# Editing a nanobody against a Simiduia AMP-dependent synthetase and ligase

The target, an AMP-dependent synthetase and ligase from Simiduia (possibly a single domain of it): MADKPLMPRIELQDGPASDVCRLRLRIEDDLFWFDGHFPDTPILPGVVQMNWARQLGFALWPECEWIRRASNLEVVKFQQVVRPGDSVELVLTLERDRQRLGFAYSAGEKHYSSGRLVVVA

The starting nanobody, numbered sequentially along its chain: QVQLVESGGGLVQAGGSLRLSCAASGSRFLVIEMGWYRQAPGKERELVAAIRNGRSIDYADSVKGRFTISRDNAKNTVYLQMNSLKPEDTAVYYCNFMIIDLPPRPIPRGPYWGKGTPVTVSS

In silico complex, binder last:
């Protein structure tokens, strides 16, 4: 269980120099998050998508220490499920002045999820 | 751990060309910066070319217009195309990567260095 990967295979497509980072994620079936007792049709949990966005955001912009605490969601949408085998684009958008981290998961016209991570005082 | 494998060096006459490559292999990681440095005998290691912060590219003044750095993100590979080579380009060339190590959570790590590939340019 601890040996299964918690993070997907990831390729940098663009950024993070302009406060926007575009990543390609390969959602392989060996991820820990697909390992469950009732897996008829495994899906990637929405909370994992949020946590990946926050964790990657902090690693990409470590000077923005507030990202570690950005656990609250605004304007969240979960439109389609992410499944094993999907190749997914993640776009991270940093709003430095407002301490917000936007995320959007998609593949072409297919929109999986989007939202903003914020810190609540 | 990430390992870097360089290739493409060798002996070439002045005015010639070489193409260096460096591939990163290992567990899950995201490559964020790649570069080439060189060290001639008796000199300090110096930057030749780097791809920083995604697509920002830096070159040493001495190689501008002659060398081109490029990357293949799918293969985690960086290339250095060296044209119009001069005897002063003789050095050991090292690749250099900065990464985000992904398991168990993303952590920036680096720099990682290759073993070096010798390039000799004869007059």
């Amino acid at each position: 269980m601890a040996d299964k990967p918690l993070m997907p295979r990831i390729e940098l497509q663009d950024g993070p120099a302009s406060d926007v980072c575009r990543l390609r994620l390969r959602i392989e079936d060996d991820l820990f998050w697909f390992d469950g007792h009732f897996p008829d049709t495994p899906i990637l949990p929405g909370v994992v998508q949020m946590n990946w966005a926050r964790q990657l955001g902090f690693a990409l912009w470590p000077e923005c220490e507030w990202i570690r605490r950005a656990s609250n969601l605004e304007v969240v949408k979960f439109q389609q499920v992410v499944r094993p085998g999907d190749s997914v684009e993640l776009v991270l958008t940093l709003e430095r002045d407002r301490q917000r981290l936007g995320f959007a998961y998609s593949a072409g016209e297919k929109h999986y999820s989007s939202g903003r991570l914020v810190v609540v005082a | 751990q990430v390992q870097l494998v360089e290739s493409g060096g060798g002996l070439v006459q002045a005015g010639g060309s070489l193409r260096l490559s460096c591939a990163a292999s290992g567990s899950r990681f995201l490559v964020i910066e790649m570069g080439w440095y060189r060290q001639a005998p008796g000199k300090e290691r110096e930057l030749v070319a780097a791809i920083r912060n995604g697509r920002s590219i830096d070159y040493a003044d001495s190689v501008k217009g002659r060398f081109t750095i490029s990357r293949d993100n799918a293969k985690n590979t960086v290339y250095l195309q060296m044209n119009s080579l001069k005897p002063e380009d003789t050095a050991v060339y090292y690749c250099n990567f900065m990464i985000i190590d992904l398991p168990p959570r993303p952590i920036p790590r680096g720099p990682y260095w290759g073993k070096g590939t010798p390039v000799t340019v004869s007059s």

All structures and binding outcomes here are computed, and none has been measured.

1. Up, down or flat: where does predicted binding go after P106L, which replaces a CDR3 proline resting against the target's Met7, Gln55 and Leu56? Far down. The variant has no reliable placement on the target, so the starting nanobody remains the template, the design to beat. Leucine is hydrophobic too, but it probably cannot hold the loop in shape as proline's ring does.

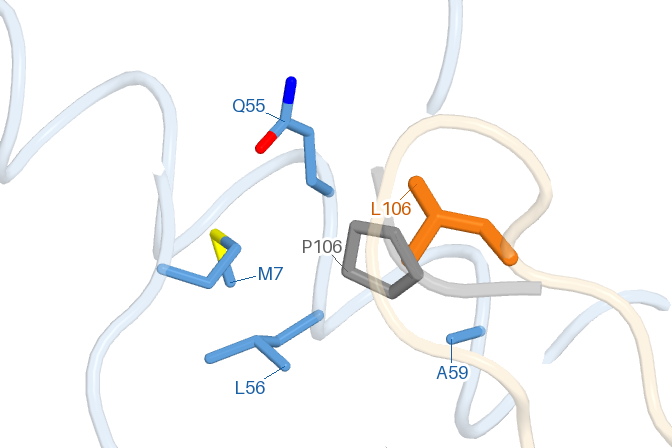
P106L near target Met7, Gln55, Leu56 and Ala59, with the old side chain gray, the new one orange and target residues blue. Each close-up shows one of several predicted models, with close polar atoms joined by dashes; a bond that most other predictions lack is treated as absent in the text.

2. Leu30 in CDR1 lies against the target's Ile10, Glu11, Leu12 and Leu23. Is the L30E variant predicted to bind less or more avidly than the template? Much less avidly, with no dependable binding geometry. Glutamate would bring a negative charge into a mostly greasy patch beside the target's own Glu11, a likely double penalty.

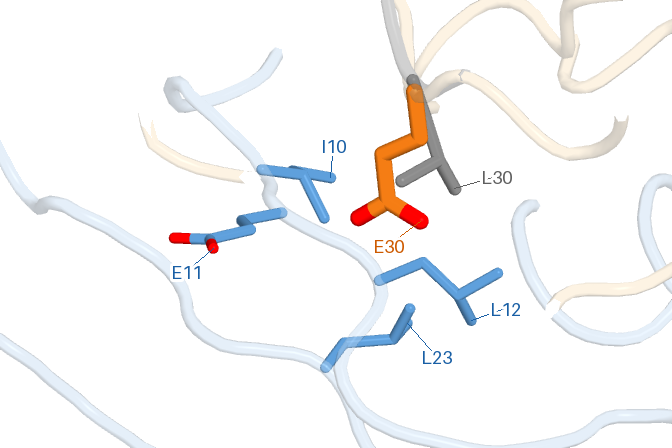
L30E laid onto the earlier design's pose, with target Ile10, Glu11, Leu12 and Leu23.

3. In CDR2, Asn53 grazes the target's Gly15, Pro16 and Ala17, while Gly54 grazes Leu12, Gly15 and Pro16. Do N53S and G54I together improve or spoil predicted binding? They spoil it badly, leaving the docking uncertain. A branched isoleucine may crowd a turn this close to the target, though the pairing prevents blaming either edit alone.

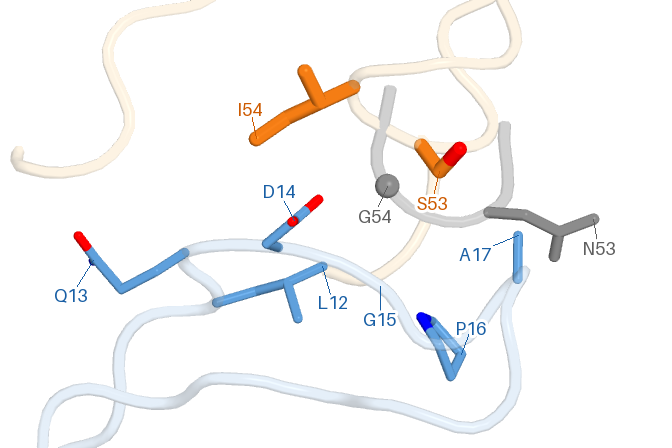
N53S and G54I laid onto the earlier design's pose, with target residues Leu12 through Ala17.

4. Does P106A, which puts a small side chain where the proline meets the target's Met7, Gln55 and Leu56, leave predicted binding intact? No, it impairs it severely, and no convincing complex emerges. Since both a larger and a smaller residue fare poorly, proline's backbone constraint looks more important than size alone.

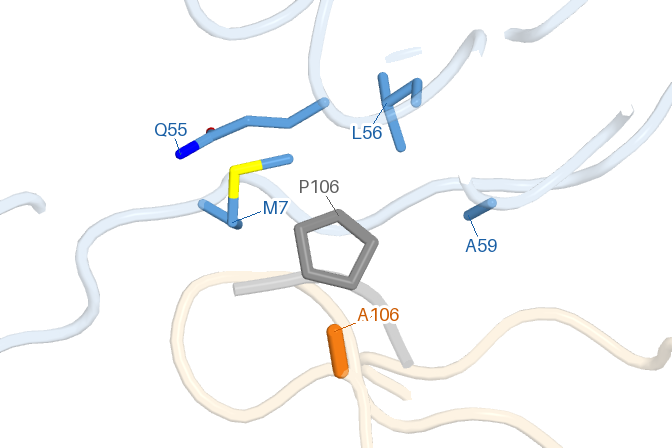
P106A beside target Met7, Gln55, Leu56 and Ala59.

5. Ile32 in CDR1 just reaches the target's Leu12 and Leu60, and Asn53 skims its Gly15 to Ala17 stretch. Is predicted binding up, down or flat after I32L and N53G? Up, and this variant becomes the template. Leu32 keeps the same light contacts, while Gly53 makes a backbone-to-backbone hydrogen bond with target Gly15. The nanobody's Arg55 now nestles against target Asp14, and its framework Asn73 gains a hydrogen bond to target Glu11. Glycine may let the turn approach more closely, but the credit belongs to the pair.

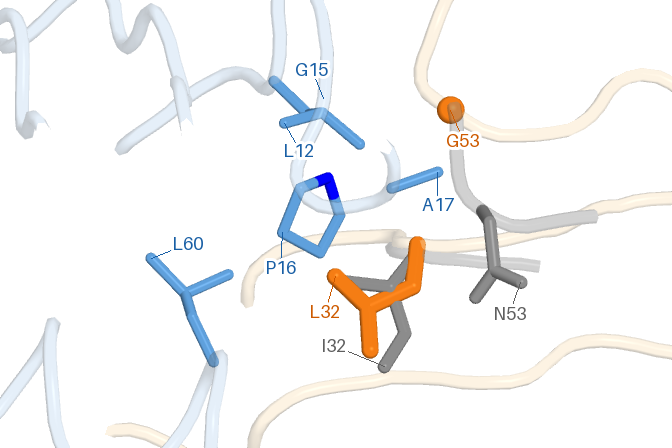
N53G and I32L with target Leu12, Gly15, Pro16, Ala17 and Leu60.

6. Ile100 in CDR3 sits against Ala59 and Leu60 on a target helix. Should I100L bind less or more avidly than the template? Less avidly, the prediction says. Leu100 keeps Ala59 but loses Leu60, and the nanobody's Pro108 also slips off Ala59. The two side chains are the same size, so isoleucine's branching close to the backbone probably fits this surface better.

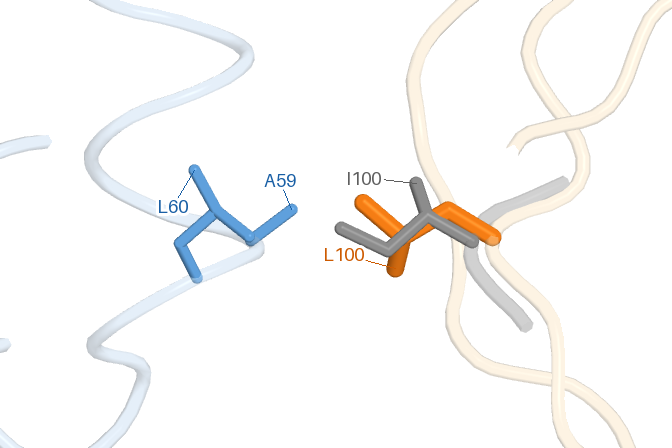
I100L against target Ala59 and Leu60.

7. Arg28 in CDR1 lies along the target's Pro5, Pro8 and Arg9, hydrogen-bonds to its Met7 backbone and forms salt bridges with its Glu28 and Asp30. Gly53 holds the backbone bond to target Gly15. Do R28S and G53L tend to improve or spoil modelled binding? They spoil it greatly, and the nanobody finds no settled position. Serine lacks arginine's reach and charge, and leucine may obstruct the CDR2 turn; either could be responsible.

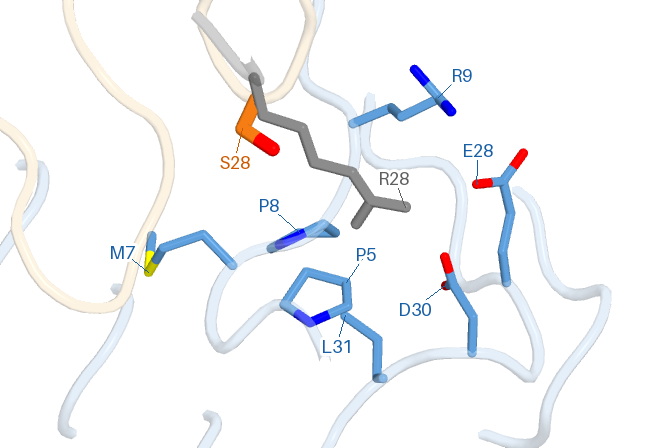
R28S laid onto the earlier design's pose, with target residues including Pro5, Met7, Arg9, Glu28 and Asp30.

8. Does predicted binding survive F29Y and G53S, given that CDR1's Phe29 only brushes target Ile10 and Gly53 bonds to target Gly15? No, it falls steeply, with no trustworthy arrangement of the complex. Serine may disturb the turn, or tyrosine's hydroxyl may be poorly accommodated. Serine at 53 has now appeared twice, but never by itself.

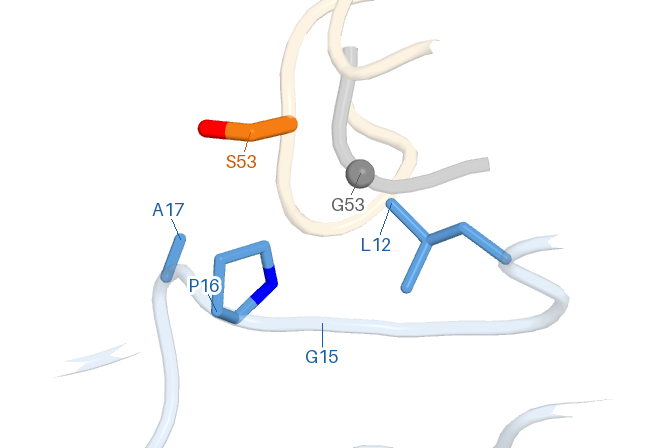
G53S near target Leu12, Gly15, Pro16 and Ala17.

9. Up, down or flat: what is predicted for L30I, at the leucine touching the target's Ile10, Glu11, Leu12 and Leu23? Up, and the edit joins the template. Ile30 stays against Ile10 and Leu12 but gives up Glu11 and Leu23, so the contacts alone do not explain the gain. Taken with L30E, this suggests a hydrophobic site where shape also matters.

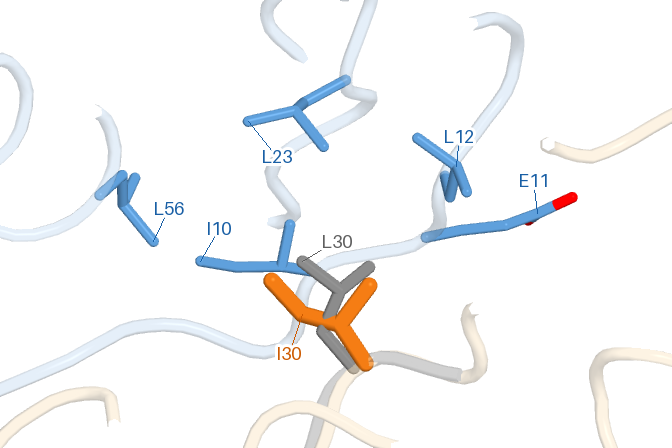
L30I among target Ile10, Glu11, Leu12, Leu23 and Leu56.

10. Leu102 in CDR3 leans on the target's Met7 and Ile10. Is the L102R variant expected to bind less or more avidly? Far less avidly, and its position on the target is unresolved. Arginine would place a charge against hydrophobic side chains, with target Arg9 nearby, which probably makes a poor trade for leucine.

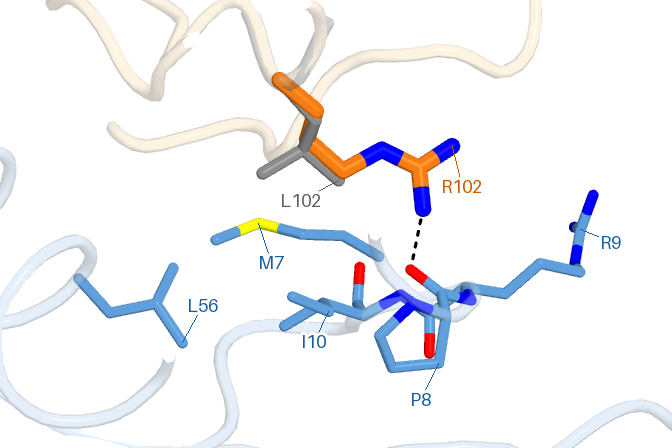
L102R with target Met7, Pro8, Arg9, Ile10 and Leu56.

11. Arg55 in CDR2 rests on target Asp14 and forms a salt bridge with it, while Ile100 covers target Ala59 and Leu60. Do R55N and I100W improve or spoil computed binding? They spoil it heavily, and no credible docking remains. Asparagine removes the positive charge, and tryptophan may be too bulky where even leucine fits less well. Their effects cannot be separated.

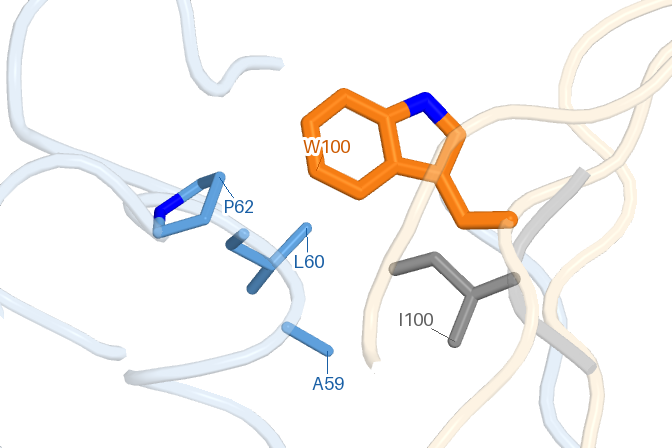
I100W near target Ala59, Leu60 and Pro62.

12. Does G54A, at a CDR2 glycine lightly touching the target's Leu12 and Gln13, leave predicted binding intact? Yes, essentially untouched, and the template keeps its glycine. Ala54 settles against target Leu12 and Asp14 and takes over the Gly15 backbone bond from Gly53. The nanobody's Arg55 loses its snug fit against Asp14, and its Asn73 swaps a hydrogen bond to Glu11 for one to the Leu12 backbone. Gains and losses appear to cancel.

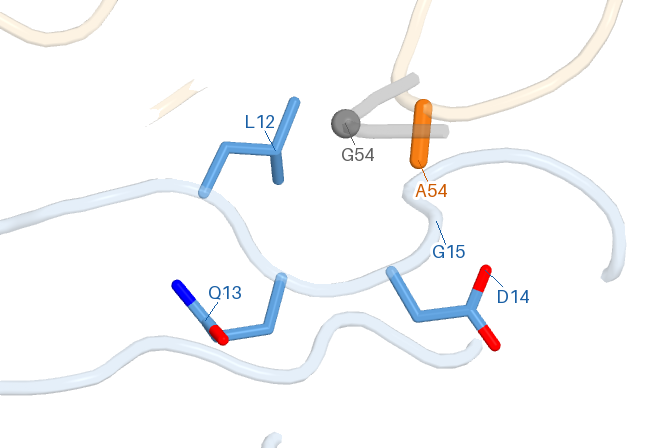
G54A beside target Leu12, Gln13, Asp14 and Gly15.

13. In the current template, Pro106 contacts the target's Gln55 and Leu56. Does P106M send predicted binding up, down or nowhere? Down. Met106 keeps those neighbors and adds target Met7, and the nanobody's Pro103 picks up target Leu6 and Met7. However, Pro108 leaves target Ala59 and Asn73 loses its bond to target Glu11. Flexible methionine seems to adapt better than leucine or alanine, yet probably still lets the loop shift.

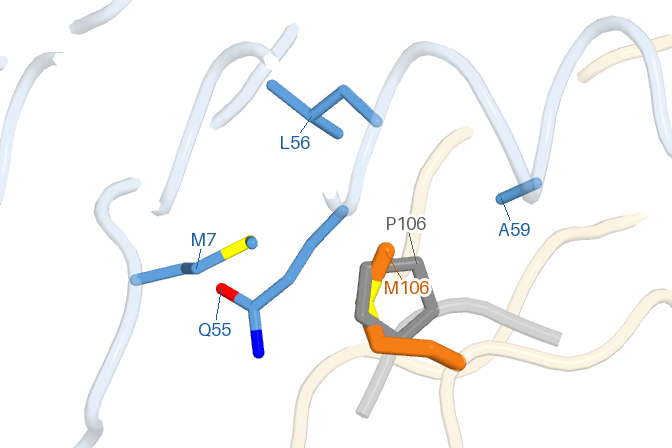
P106M with target Met7, Gln55, Leu56 and Ala59.

14. Leu32 makes only glancing contact with the target's Leu12 and Leu60. Is L32N predicted to bind less or more avidly than the template? Much less avidly. Asn32 still brushes Leu12 but no longer Leu60, and the nanobody's Asn73 loses its hydrogen bond to target Glu11. A polar amide probably sits badly between these leucines, however light the contact.

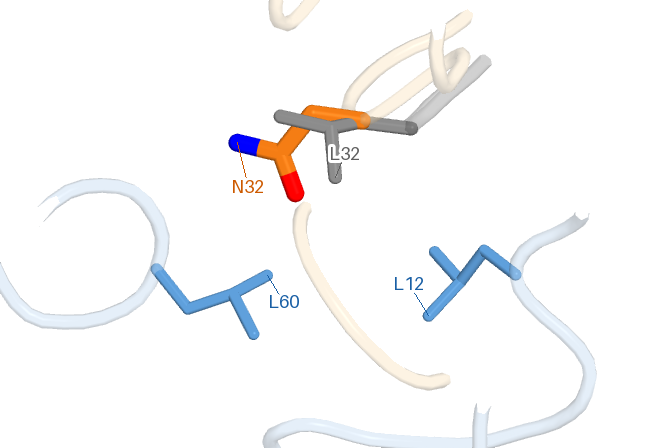
L32N near target Leu12 and Leu60.

15. Does L32F, an aromatic ring in place of that same leucine near target Leu12 and Leu60, improve or spoil predicted binding? It spoils it severely, and the variant cannot be placed with any certainty. Being hydrophobic is apparently not enough here: the space seems to suit a medium aliphatic side chain.

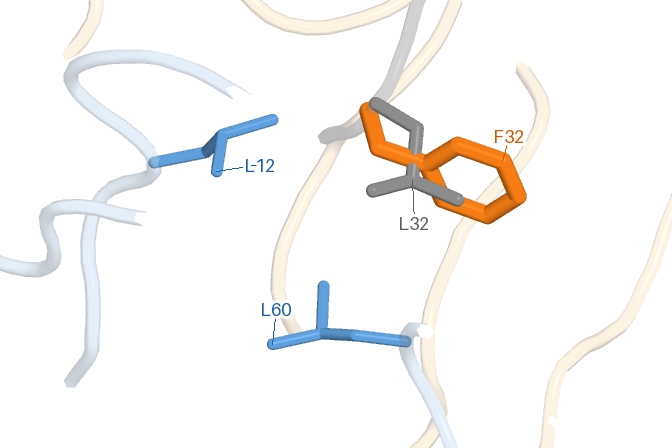
L32F near target Leu12 and Leu60.

16. Ser56 in CDR2 has no consistent contact with the target. Does S56R leave predicted binding intact? Yes, and it improves it, so the edit is kept. Arg56 makes no lasting contact either, which leaves the gain unexplained by contacts. Longer-range attraction to acidic target residues is possible, but only a guess.

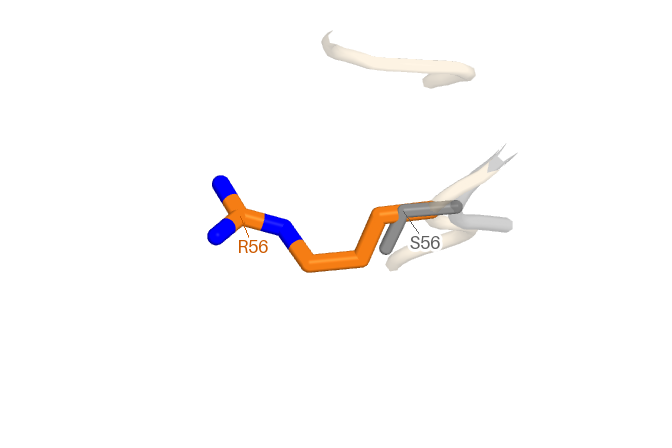
S56R, with no target residue close enough to be drawn.

The best design carries L30I, I32L, N53G and S56R, and is predicted to bind far better than the starting nanobody: QVQLVESGGGLVQAGGSLRLSCAASGSRFIVLEMGWYRQAPGKERELVAAIRGGRRIDYADSVKGRFTISRDNAKNTVYLQMNSLKPEDTAVYYCNFMIIDLPPRPIPRGPYWGKGTPVTVSS

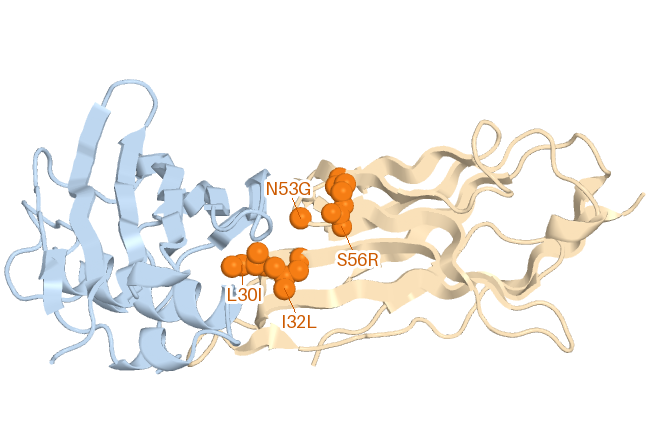
The final complex, with the target pale blue, the nanobody pale orange and side chains that differ from the start as orange spheres.

The predictions favor aliphatic side chains of specific shapes over the target's hydrophobic patch. That means nanobody Ile30 on the strand residues Ile10 and Leu12, Leu102 on Met7 and Ile10, and Ile100 with Pro108 on the helix around Ala59. Nanobody position 106 favors proline, facing Met7, Gln55 and Leu56. Position 32 touches the target only lightly, yet strongly prefers leucine to asparagine or phenylalanine.

Around that patch, the final model keeps polar anchors. The nanobody's Arg28 pairs with target Asp30 and bonds to the Met7 backbone, Arg55 lies against target Asp14, Asn73 bonds to target Glu11, and Gly53 meets the backbone of target Gly15. None of these was edited alone, so their individual importance is less certain. Position 54 tolerates glycine or alanine, and arginine is favored over serine at 56 without an evident partner.

The predictions argue against charge at nanobody positions 30 and 102, a polar or aromatic residue at 32, and replacing Ile100 or Pro106. More tentatively, they discourage large side chains at 53 and 54.